Biochemist: The target is a heparinase II/III-like C-terminal domain-containing protein from Caulobacteraceae.

Target sequence: MAIRFHLAPNVRATIARDQRSVLIQGPTTPAWWLRNDAAEVAIEHSVHYEDGLPRQTSQVVLRARAPAGAGARIRWKLAQVPPQA

Starting antibody Fv, with heavy (HC) and light (LC) chains each numbered sequentially: VH: EVQLVQSGAEVKKPGSSVKVSCKASGYTSTDDTMHWVRQAPGQGLEWIGYIDPFFDEIKYAQKFQGRVTLTSDKSTSTAYMELSSLRSEDTAVYYCARGIGAIDAMDVWGQGTTVTVSS VL: DIQMTQSPSSLSASVGDRVTITCRASEHIAPFLSWYQQKPGKVPKLLIYNADRLEEGVPSRFSGSGSGTDFTLTISSLQPEDVATYYCQHIYDYPLTFGQGTRLEIK

The predicted pose of the binder on its target:
């Protein structure tokens, strides 16, 4: 099982070594944190269509370990940066 | 407005335990992480550990592993830190701090709880 | 564990000076670094998160920068109320260690 977060062009994702946290930054402020309990987190290719034209971008991919049919769960939350007062 | 209110100062003998409470108020989410940090007199900040109720996760700094227990009670919005086998070098101010936006920002801090370990 | 080393350990500067404090991590951690200010007798206060983002309510004279292992907190024009100890902290991996602190005083 995989969950995919497709990013707009010029949005970057950076994975902390703990793989729990992914920082998602665009050209505008603020940024976003993606917290998760996935077994594997990766940055992969993606495509965004703008005015009918494809633009290269990225996606954050969260993968579970469980085999097909074994009941897999991935939890995640998305929080805006900066933190609330 | 979010506030963290900690329990009062404690004077403890070596070998005993202390349990510090940290009650959150002014806030509607109970899924934020709670960090614990201490500061010995005249010294810098030292991270003790954290509890994340959303992911059911607790982490401790290795130095405290086996002596510290972090818990939380969602019904009272209160987090607890218990430190056992106290030594004189455990004399410090103990802070709780909220980690909204994952663990990358401790944006709200409790007022601190002074724990003094002396005979 | 990732060690965080701050420089200098202390400094004195005059009002209006540009002040620079550095923080070096023992491993590549960018951009997972925060800066805190602790005024005498007060609790720590978040200034900068994600290396270069200003926390809400923090004066614009504060800024952060850095990449890889080397990070800098800058105060563009020092004010009397900036007397404090400043700490960096990484949030890249457990444990979330702090630098030893930099004590800033007014001449």
């Amino acid at each position: 099982m995989a969950i995919r977060f497709h990013l707009a062009p010029n949005v970057r994702a950076t994975i902390a070594r703990d793989q729990r946290s992914v920082l998602i930054q665009g050209p505008t402020t603020p940024a976003w944190w993606l917290r998760n309990d996935a077994a594997e987190v990766a940055i992969e290719h993606s495509v965004h269509y703008e005015d009918g034209l494809p633009r290269q971008t990225s996606q954050v991919v969260l993968r579970a370990r469980a085999p097909a049919g074994a009941g897999a769960r991935i939890r995640w939350k998305l929080a805006q940066v900066p933190p609330q007062a | 407005e979010v506030q963290l209110v900690q329990s009062g100062a404690e004077v403890k003998k070596p070998g005993s335990s202390v349990k510090v409470s940290c009650k959150a108020s002014g806030y509607t989410s109970t899924d934020d992480t709670m960090h614990w940090v201490r500061q010995a007199p005249g010294q810098g900040l030292e991270w003790i550990g954290y509890i994340d109720p959303f992911f059911d996760e607790i982490k401790y700094a290795q130095k405290f592993q086996g002596r510290v227990t972090l818990t939380s009670d969602k019904s009272t919005s209160t987090a607890y830190m218990e430190l056992s086998s106290l030594r004189s070098e455990d004399t410090a101010v103990y802070y709780c701090a909220r980690g909204i936006g994952a663990i990358d920002a401790m944006d709200v801090w409790g007022q601190g709880t002074t724990v003094t370990v002396s005979s | 564990d990732i060690q965080m080393t701050q420089s200098p350990s202390s400094l004195s500067a005059s009002v209006g000076d540009r002040v620079t404090i550095t923080c070096r991590a023992s491993e590549h951690i960018a951009p997972f670094l925060s800066w805190y200010q602790q005024k005498p007798g007060k609790v720590p206060k978040l200034l900068i998160y994600n290396a270069d983002r200003l926390e809400e309510g923090v004066p614009s004279r504060f800024s952060g920068s850095g990449s890889g292992t080397d990070f800098t907190l800058t105060i563009s024009s020092l004010q009397p109320e900036d007397v404090a100890t400043y700490y960096c902290q990484h949030i890249y991996d457990y444990p979330l260690t702090f630098g030893q602190g930099t004590r800033l005083e007014i001449k």

All structures and binding effects discussed here are computed, not measured.

How does glycine in place of LC Phe32 alter the interaction with the target?

Structural biologist: The predicted interaction is diminished. The phenylalanine rests against target Thr14, Ala16, Leu23 and Trp33. Glycine probably leaves this largely nonpolar patch uncovered, although the candidate cannot be placed reliably on the target.

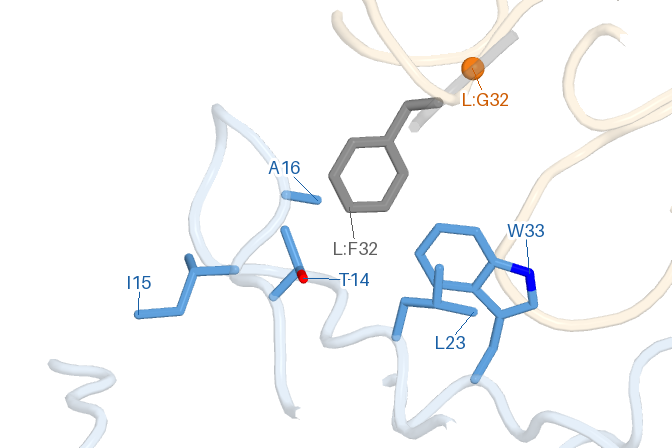
Glycine in place of LC Phe32 near target Thr14, Ala16, Leu23 and Trp33, with the old residue gray, the new orange and the target blue. In every panel, a dashed line is a polar contact in that particular model; the text counts only contacts that most of the models share.

Biochemist: Could glutamine in place of LC Pro31 give a tighter hold?

Structural biologist: No, the modelled hold stays similar. Packing against target Leu23 gives way to a hydrogen bond with target Gln25, apparently an even trade, so proline stays.

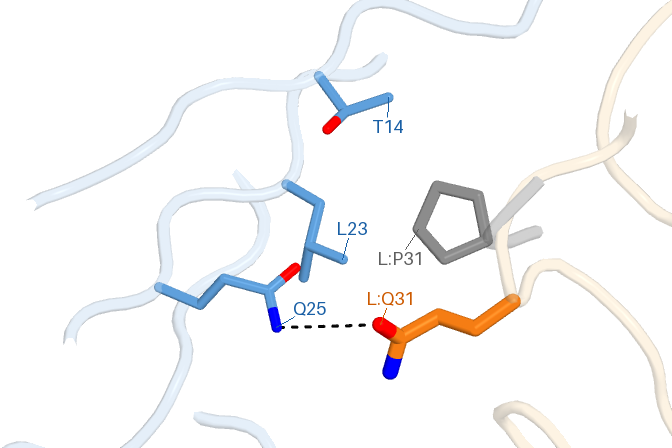
Glutamine in place of LC Pro31, near target Leu23 and Gln25.

Biochemist: Could leucines in place of HC Phe54 and HC Ile103 weaken the interaction?

Structural biologist: Yes, they are predicted to weaken it. HC Phe54 lies against target Lys77 and makes a backbone hydrogen bond to target Arg75, while HC Ile103 has no consistent contact. Losing the ring is a plausible cause, but the substitutions come together and the candidate's placement is uncertain.

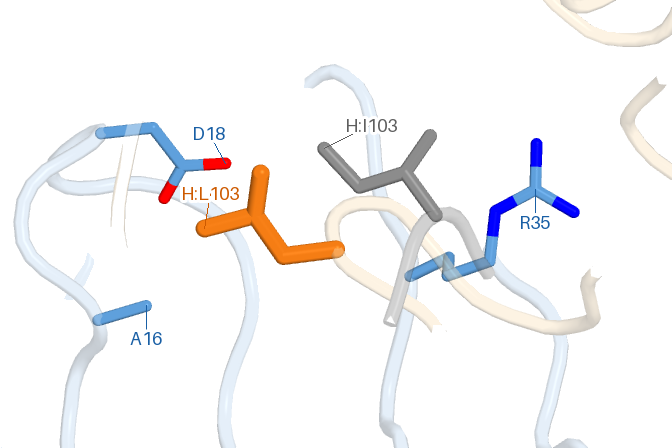
Leucine in place of HC Ile103, with target Ala16, Asp18 and Arg35.

Biochemist: Is complex formation favoured or disfavoured by serine in place of HC Asp107?

Structural biologist: Neither, in the prediction. Both residues lack a lasting target contact. Elsewhere, HC Ala102 gains contacts with target Trp33, Ala79 and Gln80, perhaps offset by contacts the binder loses with target Arg35, Lys77 and Pro82.

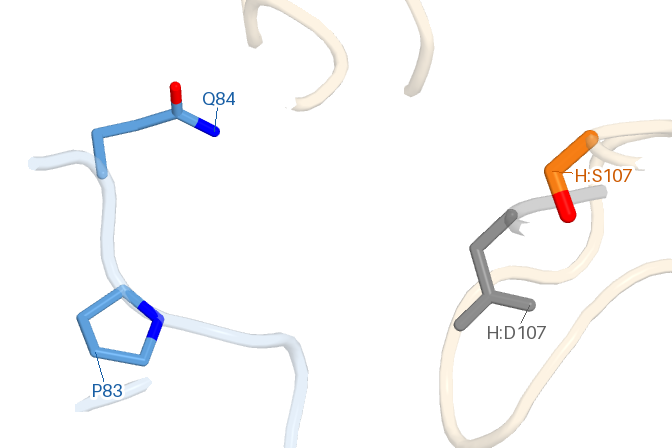
Serine in place of HC Asp107, with target Pro83 and Gln84.

Biochemist: With isoleucine in place of LC Asn50, is binding tightened or loosened?

Structural biologist: Tightened, by the look of the model. Asparagine only grazes target Leu23, Trp33 and Val81, whereas isoleucine nestles against all three. A branched hydrocarbon probably suits this hydrophobic cluster better than a polar amide. HC Ala102 also gains a backbone hydrogen bond to target Trp33. This candidate becomes the parent sequence, on which further substitutions are made.

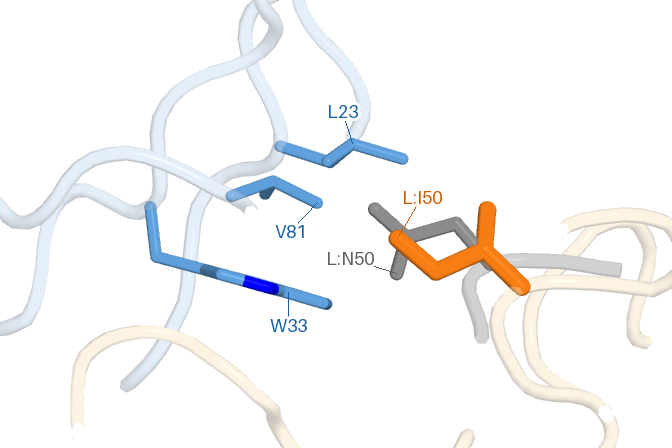
Isoleucine in place of LC Asn50, near target Leu23, Trp33 and Val81.

Biochemist: Would glutamine in place of HC Phe55 be a gain or a loss for binding?

Structural biologist: A predicted loss. The ring spans two target segments, Arg35 to Asp37 and Arg75 to Lys77. Glutamine instead touches target Arg20 and Asn36 and hydrogen-bonds to their backbones. Even with a new salt bridge from HC Asp31 to target Lys77, polar contacts seem unable to replace that broad aromatic packing.

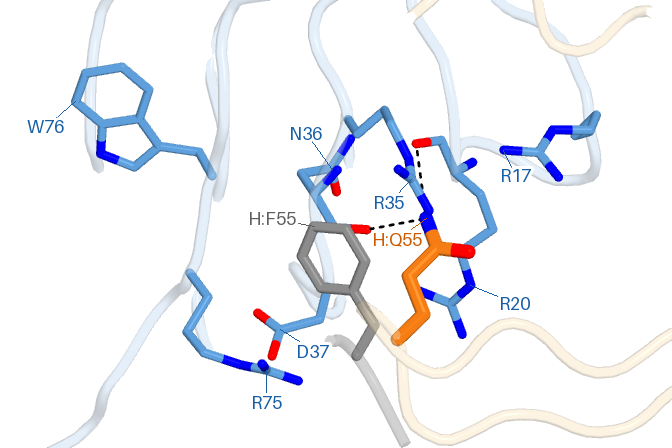
Glutamine in place of HC Phe55, near target Arg20, Arg35, Asn36 and Arg75.

Biochemist: How does phenylalanine in place of HC Ala102 alter the interaction?

Structural biologist: It leaves the computed interaction essentially unaltered. Alanine touches target Trp33 and Ala79, and the ring also reaches target Arg35, Lys77 and Leu78. The backbone hydrogen bond to target Trp33 disappears, however, which may cancel the benefit.

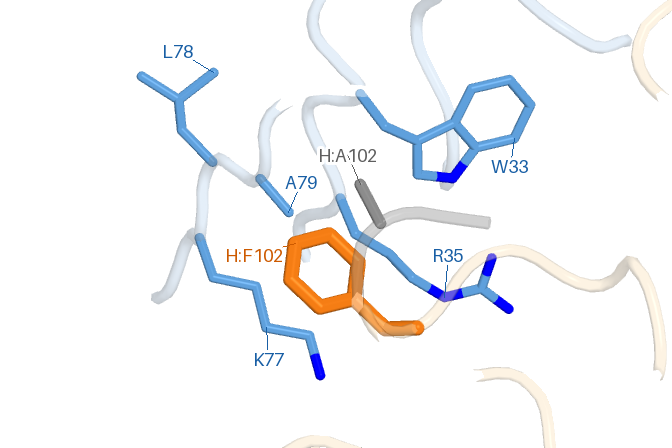
Phenylalanine in place of HC Ala102, old binder overlaid on the new pose, near target Trp33, Arg35 and Lys77.

Biochemist: Could tryptophan in place of HC Ala102 give a tighter hold?

Structural biologist: No, the expected hold stays similar. The indole meets target Arg35, Lys77 and Ala79 but gives up alanine's contacts with target Trp33. HC Ile103 shifts from target Pro82 to Trp33, and HC Glu57 pairs with target Arg35. Bulk here seems merely to redistribute contacts, and alanine stays.

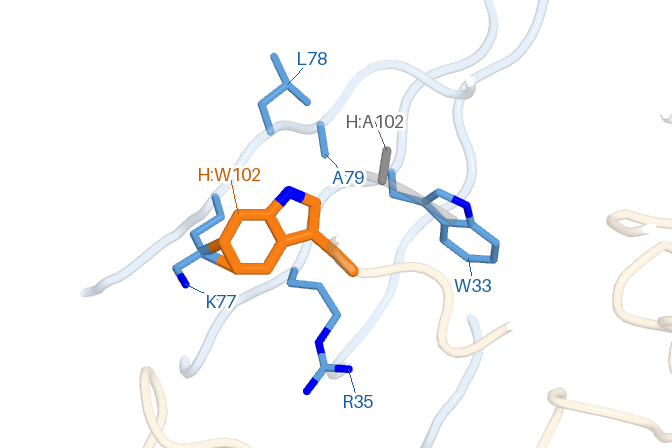
Tryptophan in place of HC Ala102, old binder overlaid on the new pose, near target Arg35, Lys77 and Ala79.

Biochemist: Could tryptophan in place of HC Ile103 weaken the interaction?

Structural biologist: Unlikely; it is predicted to stay similar. The side chain leaves target Pro82 for target Trp33, exchanging one nonpolar contact for another of apparently equal worth.

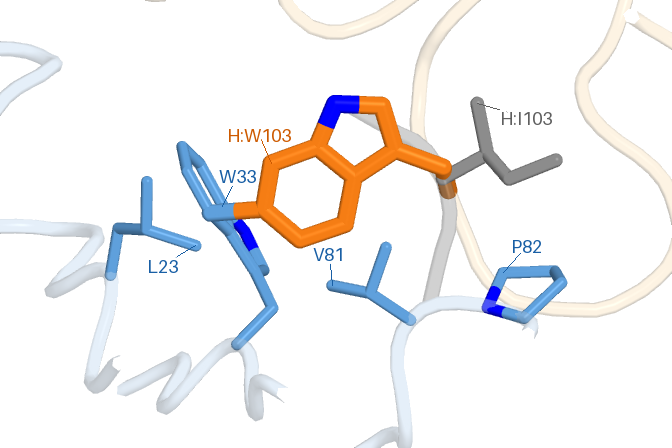
Tryptophan in place of HC Ile103, near target Trp33 and Pro82.

Biochemist: Is complex formation favoured or disfavoured by glutamine in place of HC Asp56?

Structural biologist: Neither; modelled formation is about the same. The salt bridge to target Arg75 goes, as does the backbone hydrogen bond from HC Phe55, while HC Phe54 settles against that arginine. The charge pair may contribute little, or the new packing may compensate.

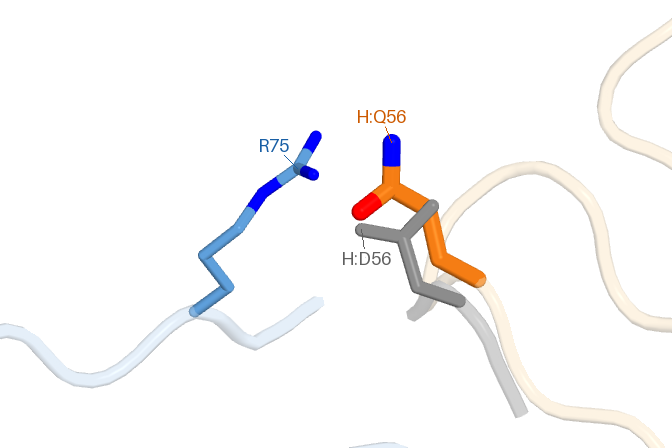
Glutamine in place of HC Asp56, with target Arg75.

Biochemist: With asparagine in place of LC Phe32, is binding tightened or loosened?

Structural biologist: Loosened, going by the prediction. Asparagine keeps target Ala16 but loses target Thr14, Leu23 and Trp33, suggesting it is too small and polar for the patch. HC Ala102 also loses its hydrogen bond to target Trp33, and LC Asp93 approaches the like charge of target Asp18.

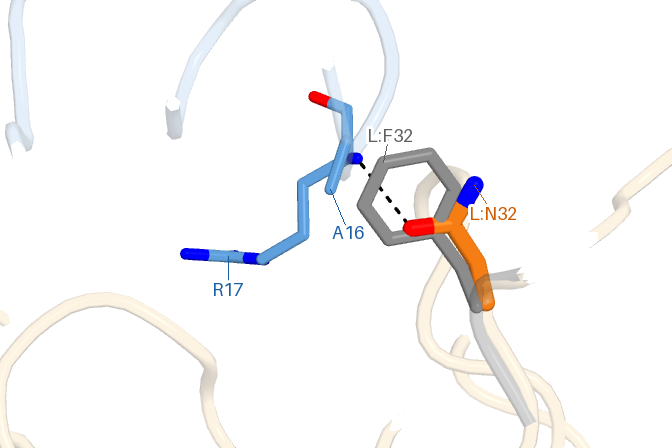
Asparagine in place of LC Phe32, old binder overlaid on the new pose, near target Ala16 and Arg17.

Biochemist: Would glutamine in place of LC Phe32 be a gain or a loss?

Structural biologist: A computed loss. Glutamine touches target Ala16 and hydrogen-bonds to target Thr14 and the Ile15 backbone, yet misses target Leu23 and Trp33. With glycine and asparagine also faring worse, the likely requirement is broad nonpolar cover.

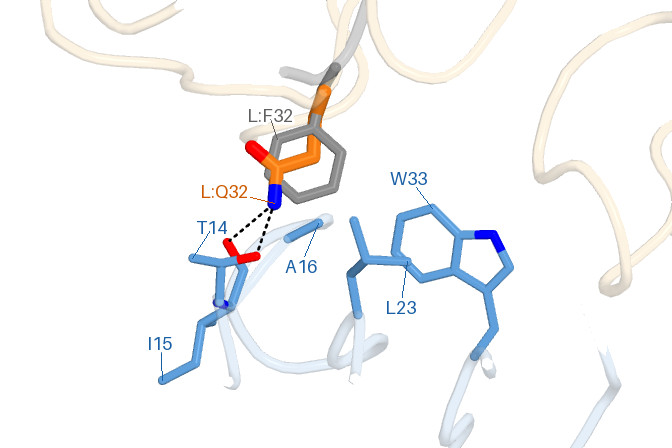
Glutamine in place of LC Phe32, near target Thr14, Ile15, Ala16, Leu23 and Trp33.

Biochemist: How do proline in place of HC Ala102 and asparagine in place of HC Ile103 alter the interaction?

Structural biologist: They leave the predicted interaction much as it is. Proline, lacking an amide hydrogen, loses the backbone bond to target Trp33 but adds contact with target Arg35. Asparagine lies against target Trp33 instead of Pro82. Neither enters the parent sequence.

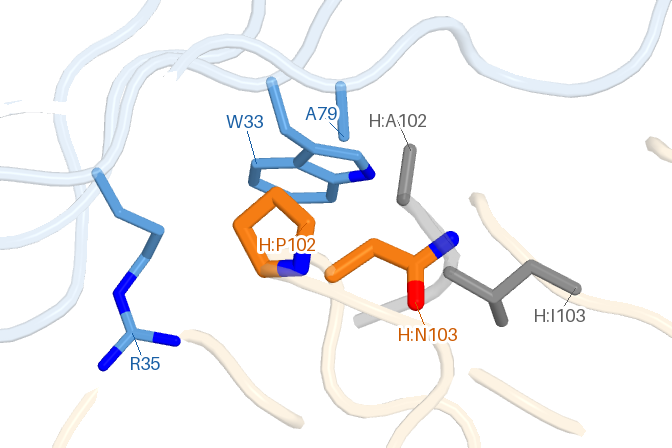
Proline and asparagine in place of HC Ala102 and Ile103, old binder overlaid on the new pose, near target Trp33, Arg35 and Ala79.

Biochemist: Could aspartate in place of HC Thr33, with asparagine in place of HC Asp104, give a tighter hold?

Structural biologist: Yes, a tighter hold is predicted. Where threonine only brushes target Arg35, aspartate forms a salt bridge. HC Asn104 gives up the salt bridge to target Arg17, but hydrogen-bonds to target Ser21 and Arg35 and stays against Trp33. Meanwhile LC Glu27 pairs with target Arg17. Relocating the negative charge may suit these arginines better, though neither substitution can be credited alone. Both join the parent sequence.

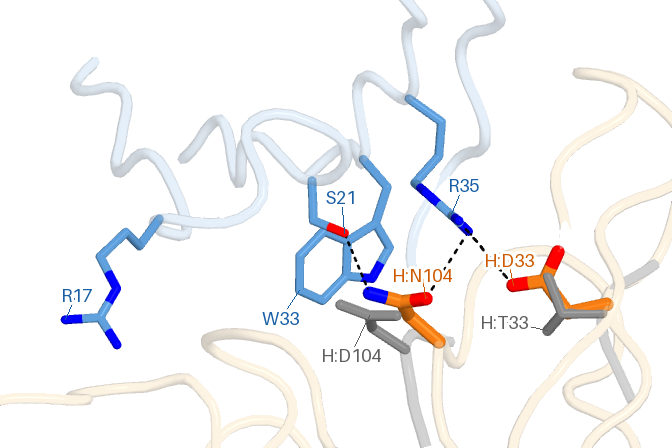
Aspartate in place of HC Thr33 and asparagine in place of HC Asp104, near target Arg17, Ser21, Trp33 and Arg35.

Biochemist: Could leucine in place of LC Tyr49 weaken the interaction?

Structural biologist: Unlikely; it is expected to stay similar. This framework tyrosine skims target Val81 and Pro82. Leucine sits more firmly against the proline, but LC Arg53 loses target Val81, possibly evening things out. Tyrosine stays.

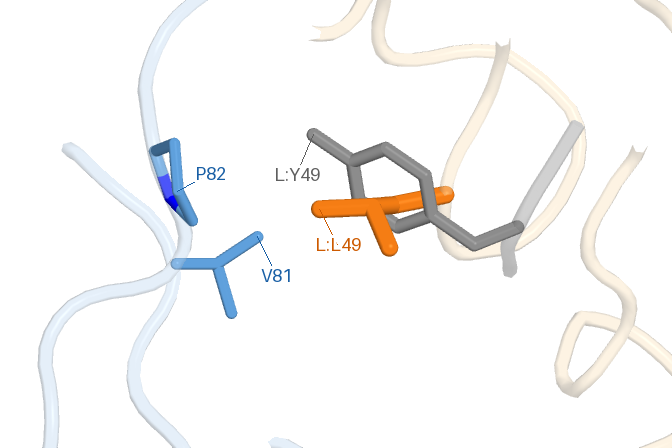
Leucine in place of LC Tyr49, near target Val81 and Pro82.

Biochemist: Is complex formation favoured or disfavoured by phenylalanine in place of HC Met106 together with asparagine in place of LC Arg53?

Structural biologist: Neither, as modelled. HC position 106 has no persistent target contact either way. Asparagine drops the arginine's contacts with target Val81 and Gln84, which suggests they matter little. The parent sequence is unchanged.

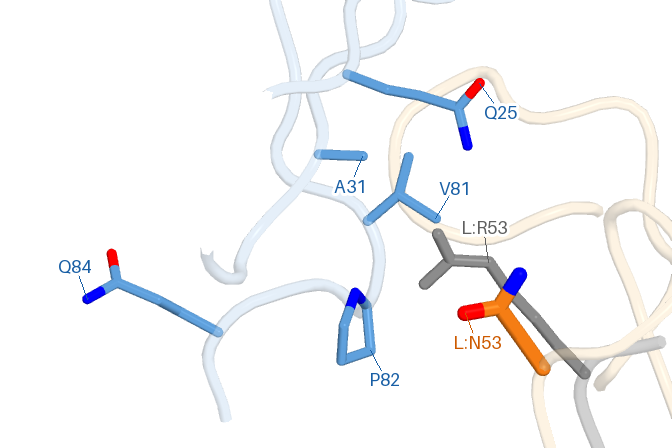
Asparagine in place of LC Arg53, with target Val81 and Gln84.

Biochemist: With tryptophan in place of HC Tyr50, is binding tightened or loosened?

Structural biologist: Loosened, according to the prediction. Tyrosine hardly reaches target Arg20 and Arg35. Tryptophan presses against the latter, but HC Asp31 loses its backbone hydrogen bond to target Lys77, and LC Ile50 loses target Val81. The larger ring may nudge the wider interface out of register.

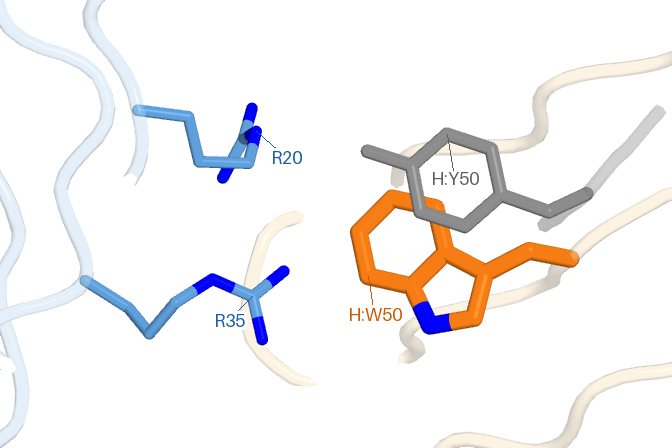
Tryptophan in place of HC Tyr50, near target Arg20 and Arg35.

Biochemist: Would isoleucine in place of HC Gly101 be a gain or a loss?

Structural biologist: A predicted gain. Glycine scarcely meets target Ala79, whereas isoleucine fits against target Arg35, Lys77 and Ala79, probably using the hydrocarbon stems of the two basic residues. Salt bridges also rearrange: HC Asp33 moves from target Arg35 to Arg17, and HC Glu57 from target Arg20 to Arg35. The substitution is kept.

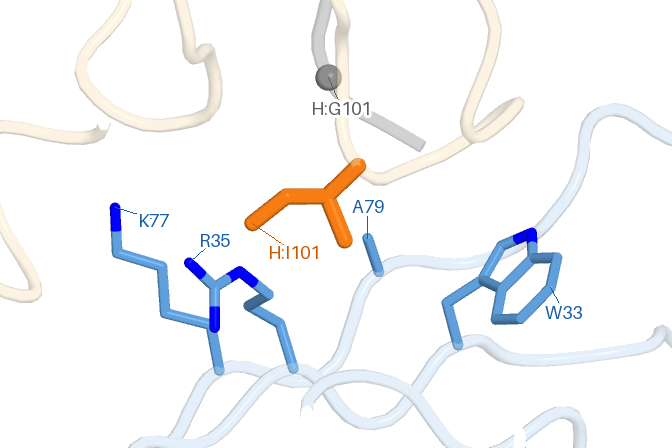
Isoleucine in place of HC Gly101, old binder overlaid on the new pose, near target Arg35, Lys77 and Ala79.

Biochemist: Which candidate comes out best overall?

Structural biologist: The one combining LC Ile50 with HC Asp33, Ile101 and Asn104. Its predicted binding is far better than the starting antibody's, and its interface is modelled with confidence.

Final sequence: VH: EVQLVQSGAEVKKPGSSVKVSCKASGYTSTDDDMHWVRQAPGQGLEWIGYIDPFFDEIKYAQKFQGRVTLTSDKSTSTAYMELSSLRSEDTAVYYCARGIIAINAMDVWGQGTTVTVSS VL: DIQMTQSPSSLSASVGDRVTITCRASEHIAPFLSWYQQKPGKVPKLLIYIADRLEEGVPSRFSGSGSGTDFTLTISSLQPEDVATYYCQHIYDYPLTFGQGTRLEIK

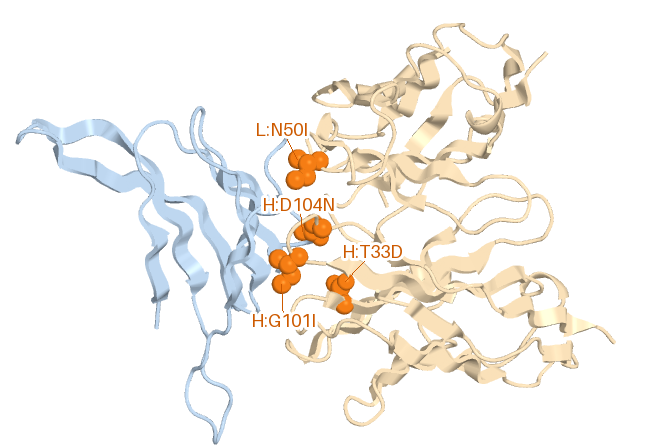
The final complex, with the target pale blue, the binder pale orange and side chains that differ from the start as orange spheres.

Biochemist: What does this target want from a binder?

Structural biologist: The predictions favour hydrophobic cover in two places. LC Phe32 and LC Ile50 cover the patch around target Leu23 and Trp33, while HC Phe55 and HC Ile101, probably helped by HC Phe54, lie along the region of target Arg35 and Lys77. Branched aliphatic side chains help at LC 50 and HC 101, where the original residues hardly reach the surface.

Around these patches, the favoured arrangement has acidic HC Asp33, Asp52 and Glu57 facing target Arg17 and Arg35, with neutral HC Asn104 hydrogen-bonding to target Arg17 and Ser21.

The predictions argue against small or polar residues at LC 32, glutamine at HC 55 and tryptophan at HC 50. Extra bulk at HC 102 or 103 is tolerated but brings no predicted gain.